Engineer: One arginine stands out in the binding site of our target, the bacterial citrate lyase acyl carrier protein. The target sequence is: MEILNNAIAGTLESSDAQVQVFPQKGELNIHVESSVMNQYGRQIKLTAENTLKQLGVTEGKLIIIDKGALECTLKARIECAVFRSCGQSETNIPWEVL
The starting design is an antibody Fv, with each chain numbered sequentially from its own first residue: VH: QVQLQETGGGLVQPGASMKLSCKASGFSISNYDMYWVRQRPGQGLEWVAWILDGGDDTDYNDKVKGRATITRDTSSNTAYLQMSSLTSEDTAVYYCARYSSTTAYWGQGTTVTVSS VL: DIVLTQTPLTLPVSPGQRATISCRASQSPSGYSGNFVQWYQQKPGQPPKLLVYWTDRLASGVPARFSGSGSGTDFTLTIHPVEPEDFATYFCQQDDVTSLTFGGGTKLEIK

Predicted starting complex, target first:
């Protein structure tokens, strides 16, 4: 998959994460802000990298604002943001929290 | 063109302090994680410190925690590593890197020798 | 706390042959299978150069004669055919939550 447009998923609510994705050529860049604990920034980046590999995404920029999300929630938000960024319909979005 | 150049190495006495500089060009250091990694003579690579993009999130290898400080100055586009209480075990080539698991740019390194 | 053990320590090969370098992790790197091990090349007096990331993906500008594979605790770098410029030291590397660690290296030597 390829990030072709700006997209967003998730919320800033407790136990959630907001994921924004932006097109970017030549590099994959992941920025993380976590209001829960500083030491989780590397863990969140590793989870994001693993999710993007599974989706086949090698280029783009992600901004992740974590409010204490579980790994499975974070993965679902990244997947949703990526699907939205390449023109996927809402019916193709994996639903984990509805 | 992404480039990194370390300076500040040389001969230091045991117990002294050092401050290494990493001048970046071709990118803004505020937008990328920056790392210091060292290589002792005839040995492998060992991370020393990192500073996350955009802020003050830092961490250190346990061997240097409490005596090392990583900082950056965005106006000069330079990262720094400051270490105190140097011993012969700190003798190494010190590399600065813009690192992630998918993309890495390294400087040429600066050699620190702690004389015994 | 993950220790990476590389074998062999020295690998003599002739140009044109296949070189296979192994890296064993003391425990499986966290996360999804197959994407936590990187491979670096280092020549004397030079910084390391990234060759393979996420276990099996080539870094930009790296020739297709390099390939990575592996899962769990066992990872492999393969060079086929070996070219004269490939004689160097190779390191595996992993990026875990608490640490970034490197293998001890494998020196690829001309036979």
């Amino acid at each position: 998959m390829e990030i072709l447009n700006n997209a967003i998923a998730g919320t800033l609510e407790s136990s959630d994460a907001q994921v924004q994705v932006f097109p970017q050529k030549g590099e994959l860049n992941i920025h993380v802000e976590s209001s829960v604990m500083n030491q989780y920034g590397r863990q969140i980046k590793l989870t994001a990298e693993n999710t993007l590999k599974q989706l086949g995404v090698t280029e783009g920029k992600l901004i992740i604002i974590d409010k204490g999300a579980l790994e499975c929630t974070l993965k679902a938000r990244i997947e949703c943001a990526v699907f939205r960024s390449c023109g996927q319909s809402e019916t193709n979005i994996p639903w984990e929290v509805l | 063109q992404v480039q990194l150049q370390e300076t500040g190495g040389g001969l230091v006495q045991p117990g002294a302090s050092m401050k290494l500089s990493c001048k970046a060009s071709g990118f803004s250091i505020s937008n990328y994680d920056m790392y210091w990694v060292r290589q002792r003579p005839g040995q492998g690579l060992e991370w020393v410190a990192w500073i996350l993009d955009g802020g003050d999130d830092t961490d250190y290898n346990d061997k240097v925690k409490g005596r090392a400080t990583i900082t950056r100055d965005t106006s000069s586009n330079t990262a720094y590593l400051q270490m105190s209480s140097l011993t012969s075990e700190d003798t190494a080539v010190y590399y600065c890197a813009r690192y992630s698991s998918t993309t890495a740019y390294w400087g040429q390194g600066t050699t620190v020798t702690v004389s015994s | 706390d993950i220790v990476l053990t590389q074998t062999p320590l020295t690998l003599p090969v002739s140009p044109g042959q296949r070189a296979t370098i192994s890296c064993r992790a003391s425990q499986s790197p966290s996360g999804y299978s197959g994407n936590f091990v990187q491979w670096y090349q280092q020549k004397p007096g030079q910084p390391p150069k990234l060759l393979v990331y996420w276990t099996d993906r080539l870094a930009s500008g790296v020739p297709a004669r390099f390939s990575g594979s592996g899962s769990g605790t066992d990872f492999t770098l393969t060079i086929h055919p070996v070219e004269p410029e490939d004689f160097a030291t190779y390191f595996c590397q992993q990026d875990d939550v608490t640490s970034l660690t490197f293998g001890g290296g494998t020196k690829l030597e001309i036979k």
How does the starting design meet that arginine, R42?

Analyst: Mostly through the light chain. Light-chain D95 forms a salt bridge with R42, and the backbones of light-chain D96 and V97 hydrogen-bond to it. Heavy-chain Y35 adds a hydrogen bond and heavy-chain W50 packs against it. Nearby, heavy-chain D33 and D53 pair with K45, heavy-chain R98 pairs with E27, and light-chain W54 covers L28, E49, L52 and K53. Residues I name without a chain are the target's. The structures and binding effects we discuss are plausible, but all are computed predictions, not measurements.

Engineer: Is heavy-chain S101→V, in CDR-H3, likely to hurt the interaction with the target?

Analyst: No, it is predicted to help, so it becomes the current lead. S101 hydrogen-bonds to E49. V101 gives that up, packs on L28, I30 and E49, and makes a backbone-to-backbone hydrogen bond with L28. Valine's greasy side chain probably suits L28 and I30 better than serine's hydroxyl. This change is alone, so the gain is its own.

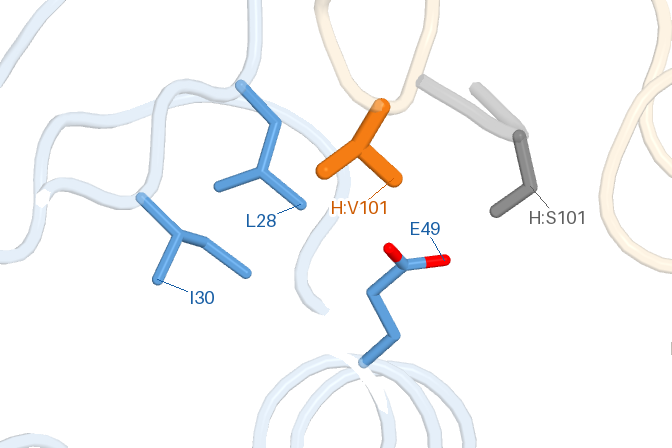
Heavy-chain S101→V, with the old side chain in gray, the new one in orange and target residues L28, I30 and E49 in blue. These views use one predicted model apiece and draw its polar contacts as dashes; only those that persist from model to model count as bonds in the text.

Engineer: Does the light-chain W54→S variant, in CDR-L2, show enhanced affinity over the current lead?

Analyst: No, its predicted affinity is greatly diminished, and the lead stands. W54 packs on L28, E49, L52 and K53 and hydrogen-bonds to E49. S54 keeps only the K53 contacts, including the backbone hydrogen bond. Serine is probably too small to replace tryptophan's broad aromatic surface. Again, a single change carries the whole effect.

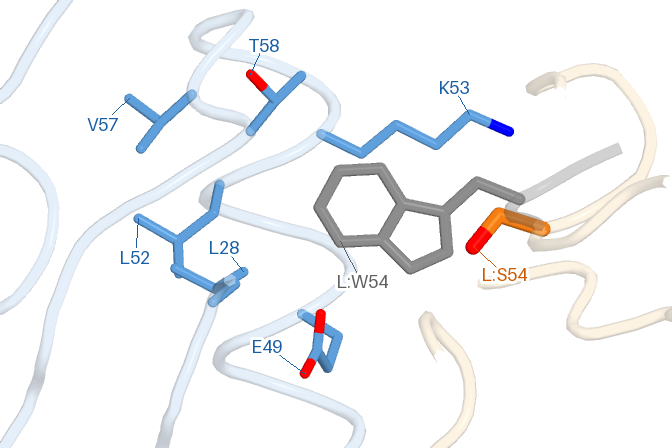
Light-chain W54→S beside target residues L28, E49, L52 and K53.

Engineer: True or false: relative to the current lead, heavy-chain D33→Q and S100→L with light-chain F36→Q and D95→Q would favor binding to the target.

Analyst: False; together they are predicted to disfavor it strongly, and none is kept. Heavy-chain D33 loses its salt bridge with K45, and light-chain D95 loses the one with R42, though Q95 still packs there. Light-chain Q36 makes only weak contact where F36 packs on E49, N50 and K53. Heavy-chain L100 swaps a hydrogen bond to L28's backbone for packing on N29, and keeps E27. Uncharged glutamine cannot form salt bridges, a likely contributor, but the four changes can't be separated.

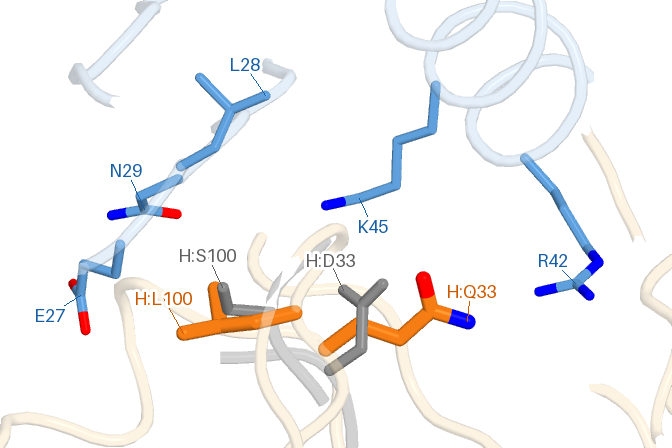
Heavy-chain S100→L and D33→Q near target residues E27, N29, R42 and K45.

Engineer: In the computational model, do heavy-chain D53→Q and D57→S with light-chain W54→M and L100→S tighten or loosen the complex?

Analyst: They loosen the modelled complex severely, so the lead is unchanged. The binder also shifts its pose. Heavy-chain Q53 trades its K45 salt bridge for hydrogen bonds to N29, K45 and I30's backbone. Heavy-chain S57 keeps only N38, and light-chain S100 loses a faint touch on R42. Light-chain M54 packs only on N50. Methionine is greasy but lacks tryptophan's aromatic surface, which may matter here, though the bundle hides each share.

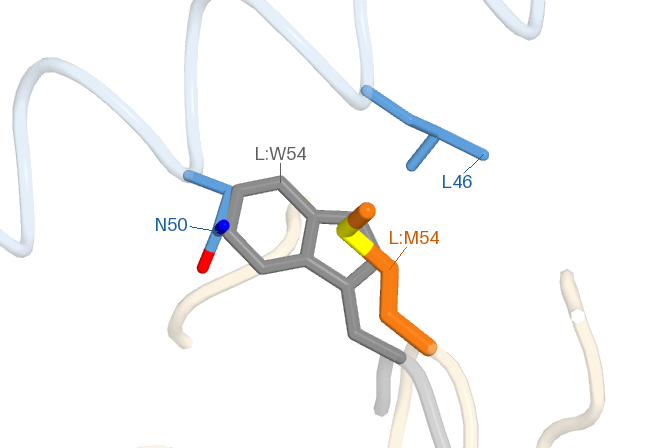
Light-chain W54→M, with target residues L46 and N50.

Engineer: Are heavy-chain L52→V and R98→K with light-chain T55→Y and D95→R likely to hurt the interaction with the target?

Analyst: No, the interaction is predicted to stay about the same, so the lead is retained. Heavy-chain K98 keeps the salt bridge with E27. Light-chain R95 leaves R42 and pairs with E49 instead. Heavy-chain V52 loses its packing on G41, while light-chain Y55 gains packing on K53. One opposite-charge pair replacing another may help explain the balance.

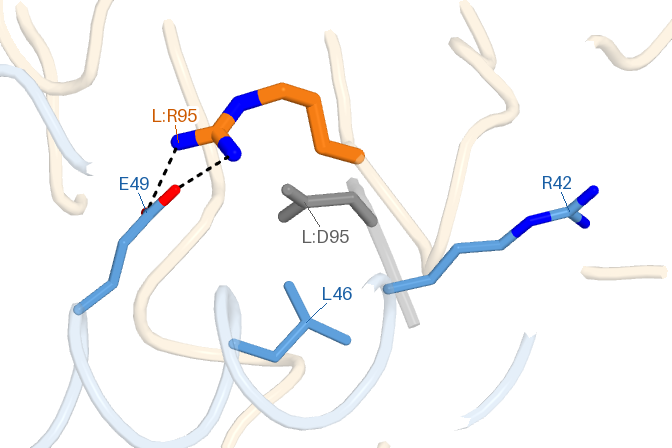
Light-chain D95→R between target residues R42, L46 and E49.

Engineer: Does the variant with heavy-chain N31→D, D53→Y and S100→L plus light-chain R57→M show enhanced affinity over the current lead?

Analyst: Yes, enhanced in the prediction, and all four changes join the lead. Heavy-chain Y53 gives up the K45 salt bridge, still packs on H31 and hydrogen-bonds to E33. The backbone of heavy-chain D31 hydrogen-bonds to N29 and H31. Heavy-chain L100 packs on E27 and N29, and light-chain M57 packs on K53. Tyrosine's aromatic ring may suit H31, but the credit belongs to the group. S100→L also appears in a losing group.

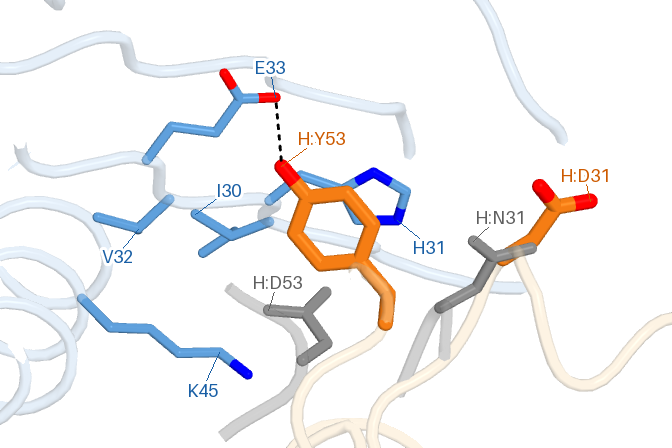
Heavy-chain D53→Y and N31→D around target residues H31, E33 and K45.

Engineer: True or false: relative to the current lead, heavy-chain G54→N and D57→G with light-chain Y32→D and A59→G would favor binding to the target.

Analyst: True, according to the model, and the four changes are carried forward. The contacts don't explain why. Three of the positions, heavy-chain 54 and 57 and light-chain 59, touch nothing steadily before or after. Light-chain Y32 packs on E71; D32 makes a backbone hydrogen bond to it, despite placing like charges close together. Light-chain V97 also gains packing on R42.

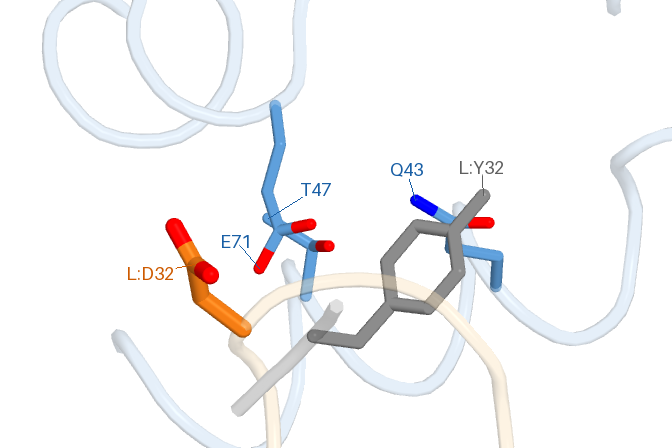
Light-chain Y32→D beside target residues Q43, T47 and E71.

Engineer: Do heavy-chain Y32→N with light-chain G31→Y, S33→I and Y53→D tighten or loosen the modelled complex?

Analyst: They loosen it greatly in the model, with a shifted pose, and the lead stays. Heavy-chain Y32 loses its hydrogen bonds to Q24 and E27 and its packing on E27 and N29; N32 holds nothing steadily. Light-chain I33 still packs on L46 but loses the hydrogen bonds to T47 and E71. Light-chain Y31 and D53 replace only faint touches, and make no steady contact. Isoleucine's side chain cannot hydrogen-bond, a probable part of the cost.

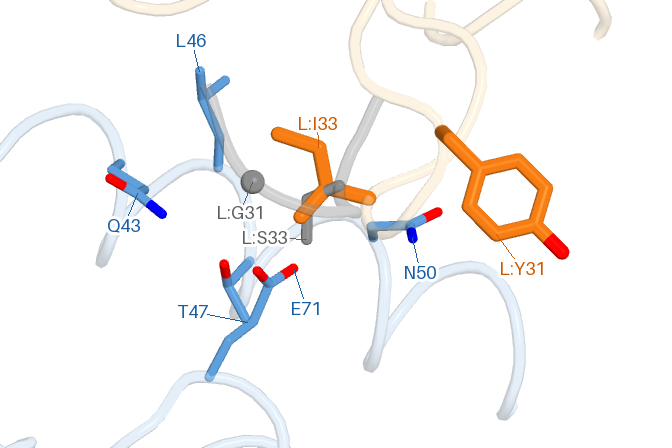
Light-chain S33→I and G31→Y near target residues L46, T47, N50 and E71.

Engineer: Are heavy-chain T103→S and light-chain S30→N, G31→D and D32→Y likely to hurt the interaction?

Analyst: Yes, they are predicted to weaken it, and the lead holds. Heavy-chain S103 makes only slight contact with E27, where T103 packs. Light-chain N30 loses the hydrogen bond to Q43, and D31 finds no partner. Light-chain Y32 moves from E71 to Q43. Serine lacks threonine's methyl group, which may thin the packing on E27, but no one change can be blamed.

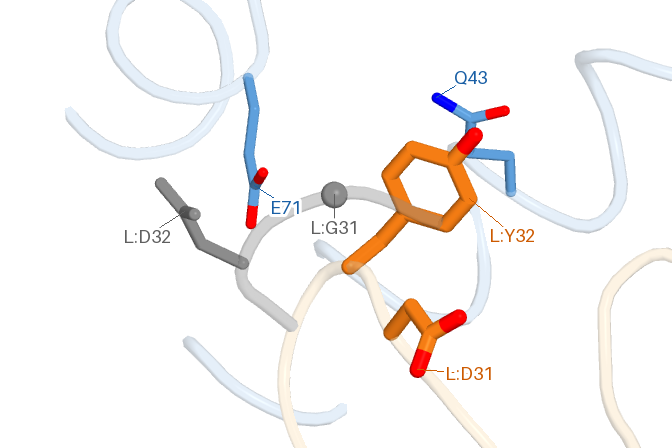
Light-chain D32→Y and G31→D with target residues Q43 and E71.

Engineer: Does the variant with heavy-chain D31→E and T102→S plus light-chain D32→E and D56→Q show enhanced affinity over the current lead?

Analyst: No, its computed affinity is much diminished, so nothing is adopted. Heavy-chain E31 actually gains a salt bridge with K61 and packing on H31. Against that, heavy-chain S102 loses its hydrogen bond to L28's backbone, light-chain E32 loses its backbone bond to E71, and light-chain Q56 loses the salt bridge with K53. Neutral glutamine cannot replace that charge pair, a plausible part of the drop. The pose shifts too.

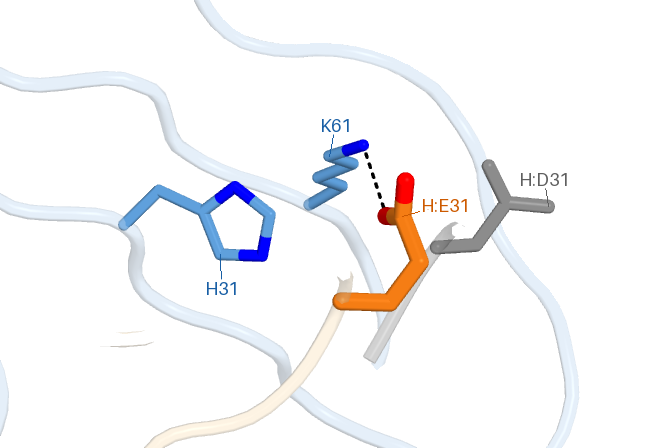
Heavy-chain D31→E reaching target residues H31 and K61.

Engineer: True or false: relative to the current lead, heavy-chain V101→Y with light-chain P29→K, S33→F and D96→W would favor binding to the target.

Analyst: False; the model has them disfavoring it strongly, and the lead remains. Heavy-chain Y101 does pack on E49. But light-chain K29 largely loses L46, F33 loses the hydrogen bonds to T47 and E71, and W96 makes only weak contact with R42, where D96 packs. Phenylalanine, like isoleucine, has no side-chain hydrogen bond to offer at position 33, which probably counts against it.

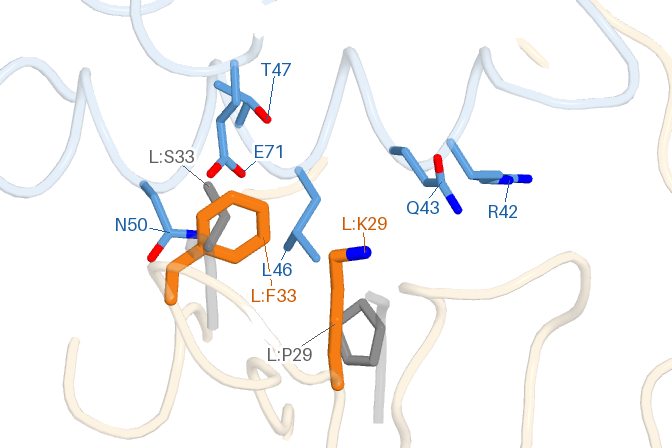
Light-chain S33→F and P29→K among target residues L46, T47, N50 and E71.

Engineer: Do heavy-chain Y53→N and T103→I with light-chain F36→Y and D56→N tighten or loosen the modelled complex?

Analyst: They loosen it markedly by prediction, the pose moves, and the lead survives. Heavy-chain N53 gains hydrogen bonds to H31, K45 and V32's backbone, so more polar contacts there don't rescue the group. Heavy-chain I103 loses E27, light-chain Y36 keeps K53 but not E49 or N50, and light-chain N56 loses the K53 salt bridge. As with glutamine, asparagine's missing charge likely contributes.

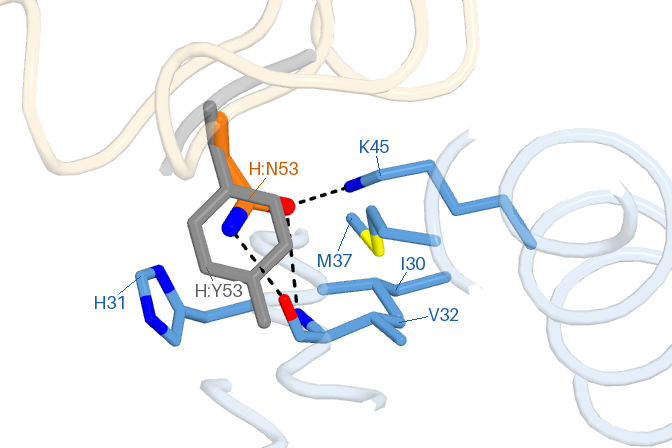
Heavy-chain Y53→N near target residues H31, V32 and K45.

Engineer: Are heavy-chain Y53→L and R98→K with light-chain D32→Y and N35→D likely to hurt the interaction?

Analyst: Yes, a large loss is predicted, again with a shifted pose, and the lead is kept. Heavy-chain L53 still packs on H31, so that contact alone doesn't secure the interface. Heavy-chain K98 only grazes E27 this time, without the salt bridge. Light-chain Y32 loses the backbone bond to E71, and light-chain D35 loses the hydrogen bond to R42. The weakened charge pairing at E27 may contribute, but the group can't be untangled.

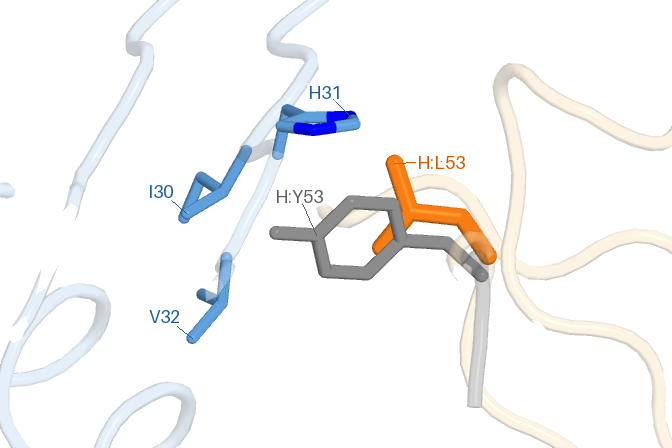
Heavy-chain Y53→L beside target residues H31 and V32.

Engineer: Does the variant with heavy-chain Y32→F and L100→Y plus light-chain N35→T and D95→I show enhanced affinity over the current lead?

Analyst: No, it is predicted to be far weaker, and the lead is untouched. Heavy-chain F32 still packs on E27 and N29 but loses the hydrogen bonds to Q24 and E27, since phenylalanine lacks tyrosine's hydroxyl. That is one likely cost. Heavy-chain Y100 loses leucine's packing, and light-chain T35 loses R42. Light-chain I95 packs on R42 and removes a negative charge near E49, without saving the group.

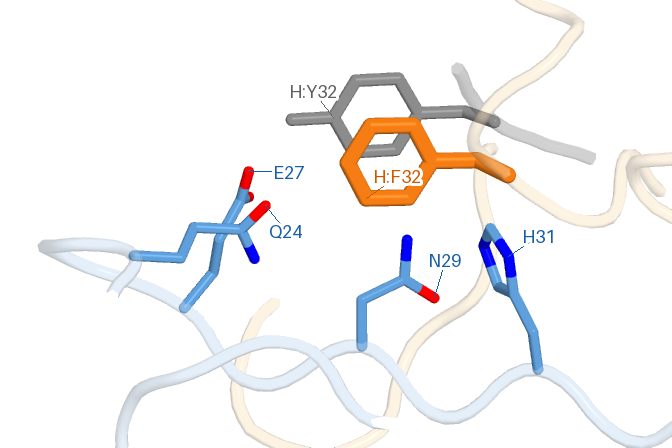
Heavy-chain Y32→F with target residues Q24, E27 and N29.

Engineer: True or false: relative to the current lead, heavy-chain Y53→D with light-chain S30→N, D32→Y and G34→N would favor binding to the target.

Analyst: False; they are expected to disfavor it strongly, so the lead stands. Heavy-chain D53 packs on and hydrogen-bonds to H31, yet the pose shifts. Light-chain N30 loses Q43, Y32 packs on Q43 and E71 without the backbone bond, and N34 packs on N50 but loses its backbone bond there. Asparagine's added bulk in place of glycine may disturb that stretch, though this is uncertain.

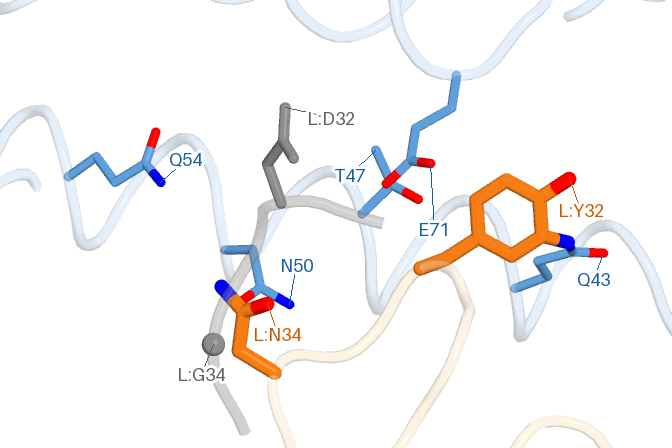
Light-chain D32→Y and G34→N around target residues Q43, N50 and E71.

Engineer: Which design is best overall, and what does this target want from a binder?

Analyst: The best is the lead formed by the heavy-chain G54→N and D57→G group with light-chain Y32→D and A59→G, on top of the earlier gains. It is predicted to be far better than the start, with a confident modelled interface: VH: QVQLQETGGGLVQPGASMKLSCKASGFSISDYDMYWVRQRPGQGLEWVAWILYNGDGTDYNDKVKGRATITRDTSSNTAYLQMSSLTSEDTAVYYCARYLVTTAYWGQGTTVTVSS VL: DIVLTQTPLTLPVSPGQRATISCRASQSPSGDSGNFVQWYQQKPGQPPKLLVYWTDMLGSGVPARFSGSGSGTDFTLTIHPVEPEDFATYFCQQDDVTSLTFGGGTKLEIK

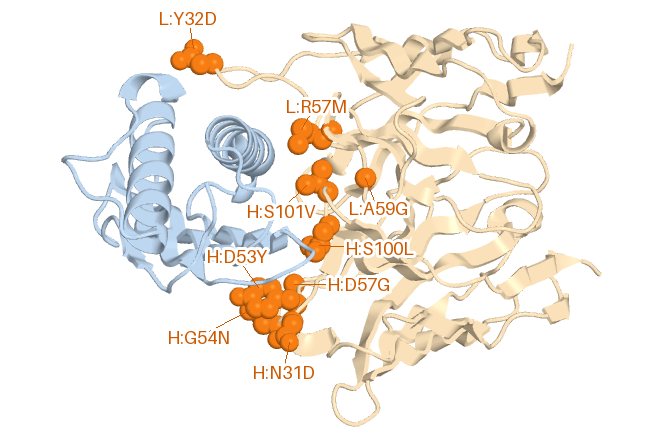
The whole final complex, target in pale blue and binder in pale orange, with side chains that differ from the start as orange spheres.

Analyst: The predictions favor a broad aromatic at light-chain 54, over L28, E49, L52 and K53; tryptophan is the clearest requirement, because serine alone costs so much. They also favor a small greasy residue at heavy-chain 101, where valine alone helps.

The other lessons come from grouped changes, so hold them more loosely. Keep tyrosine at heavy-chain 32 for both its packing and its hydrogen bonds to Q24 and E27, and a positive charge at heavy-chain 98 for E27, with arginine the safer choice. Tyrosine at heavy-chain 53 fares better than the polar, acidic or leucine alternatives. On the light chain, keep serine at 33 for T47 and E71, asparagine at 35 for R42, and aspartate at 56 for K53. Aspartate at 32 sits in the best design, but its benefit is unexplained.

Avoid shrinking light-chain W54, putting greasy residues at light-chain 33, or neutralizing light-chain D56. And don't judge a design by one new contact: the salt bridge between heavy-chain D33 and K45 returns in several weaker designs, so it isn't enough by itself.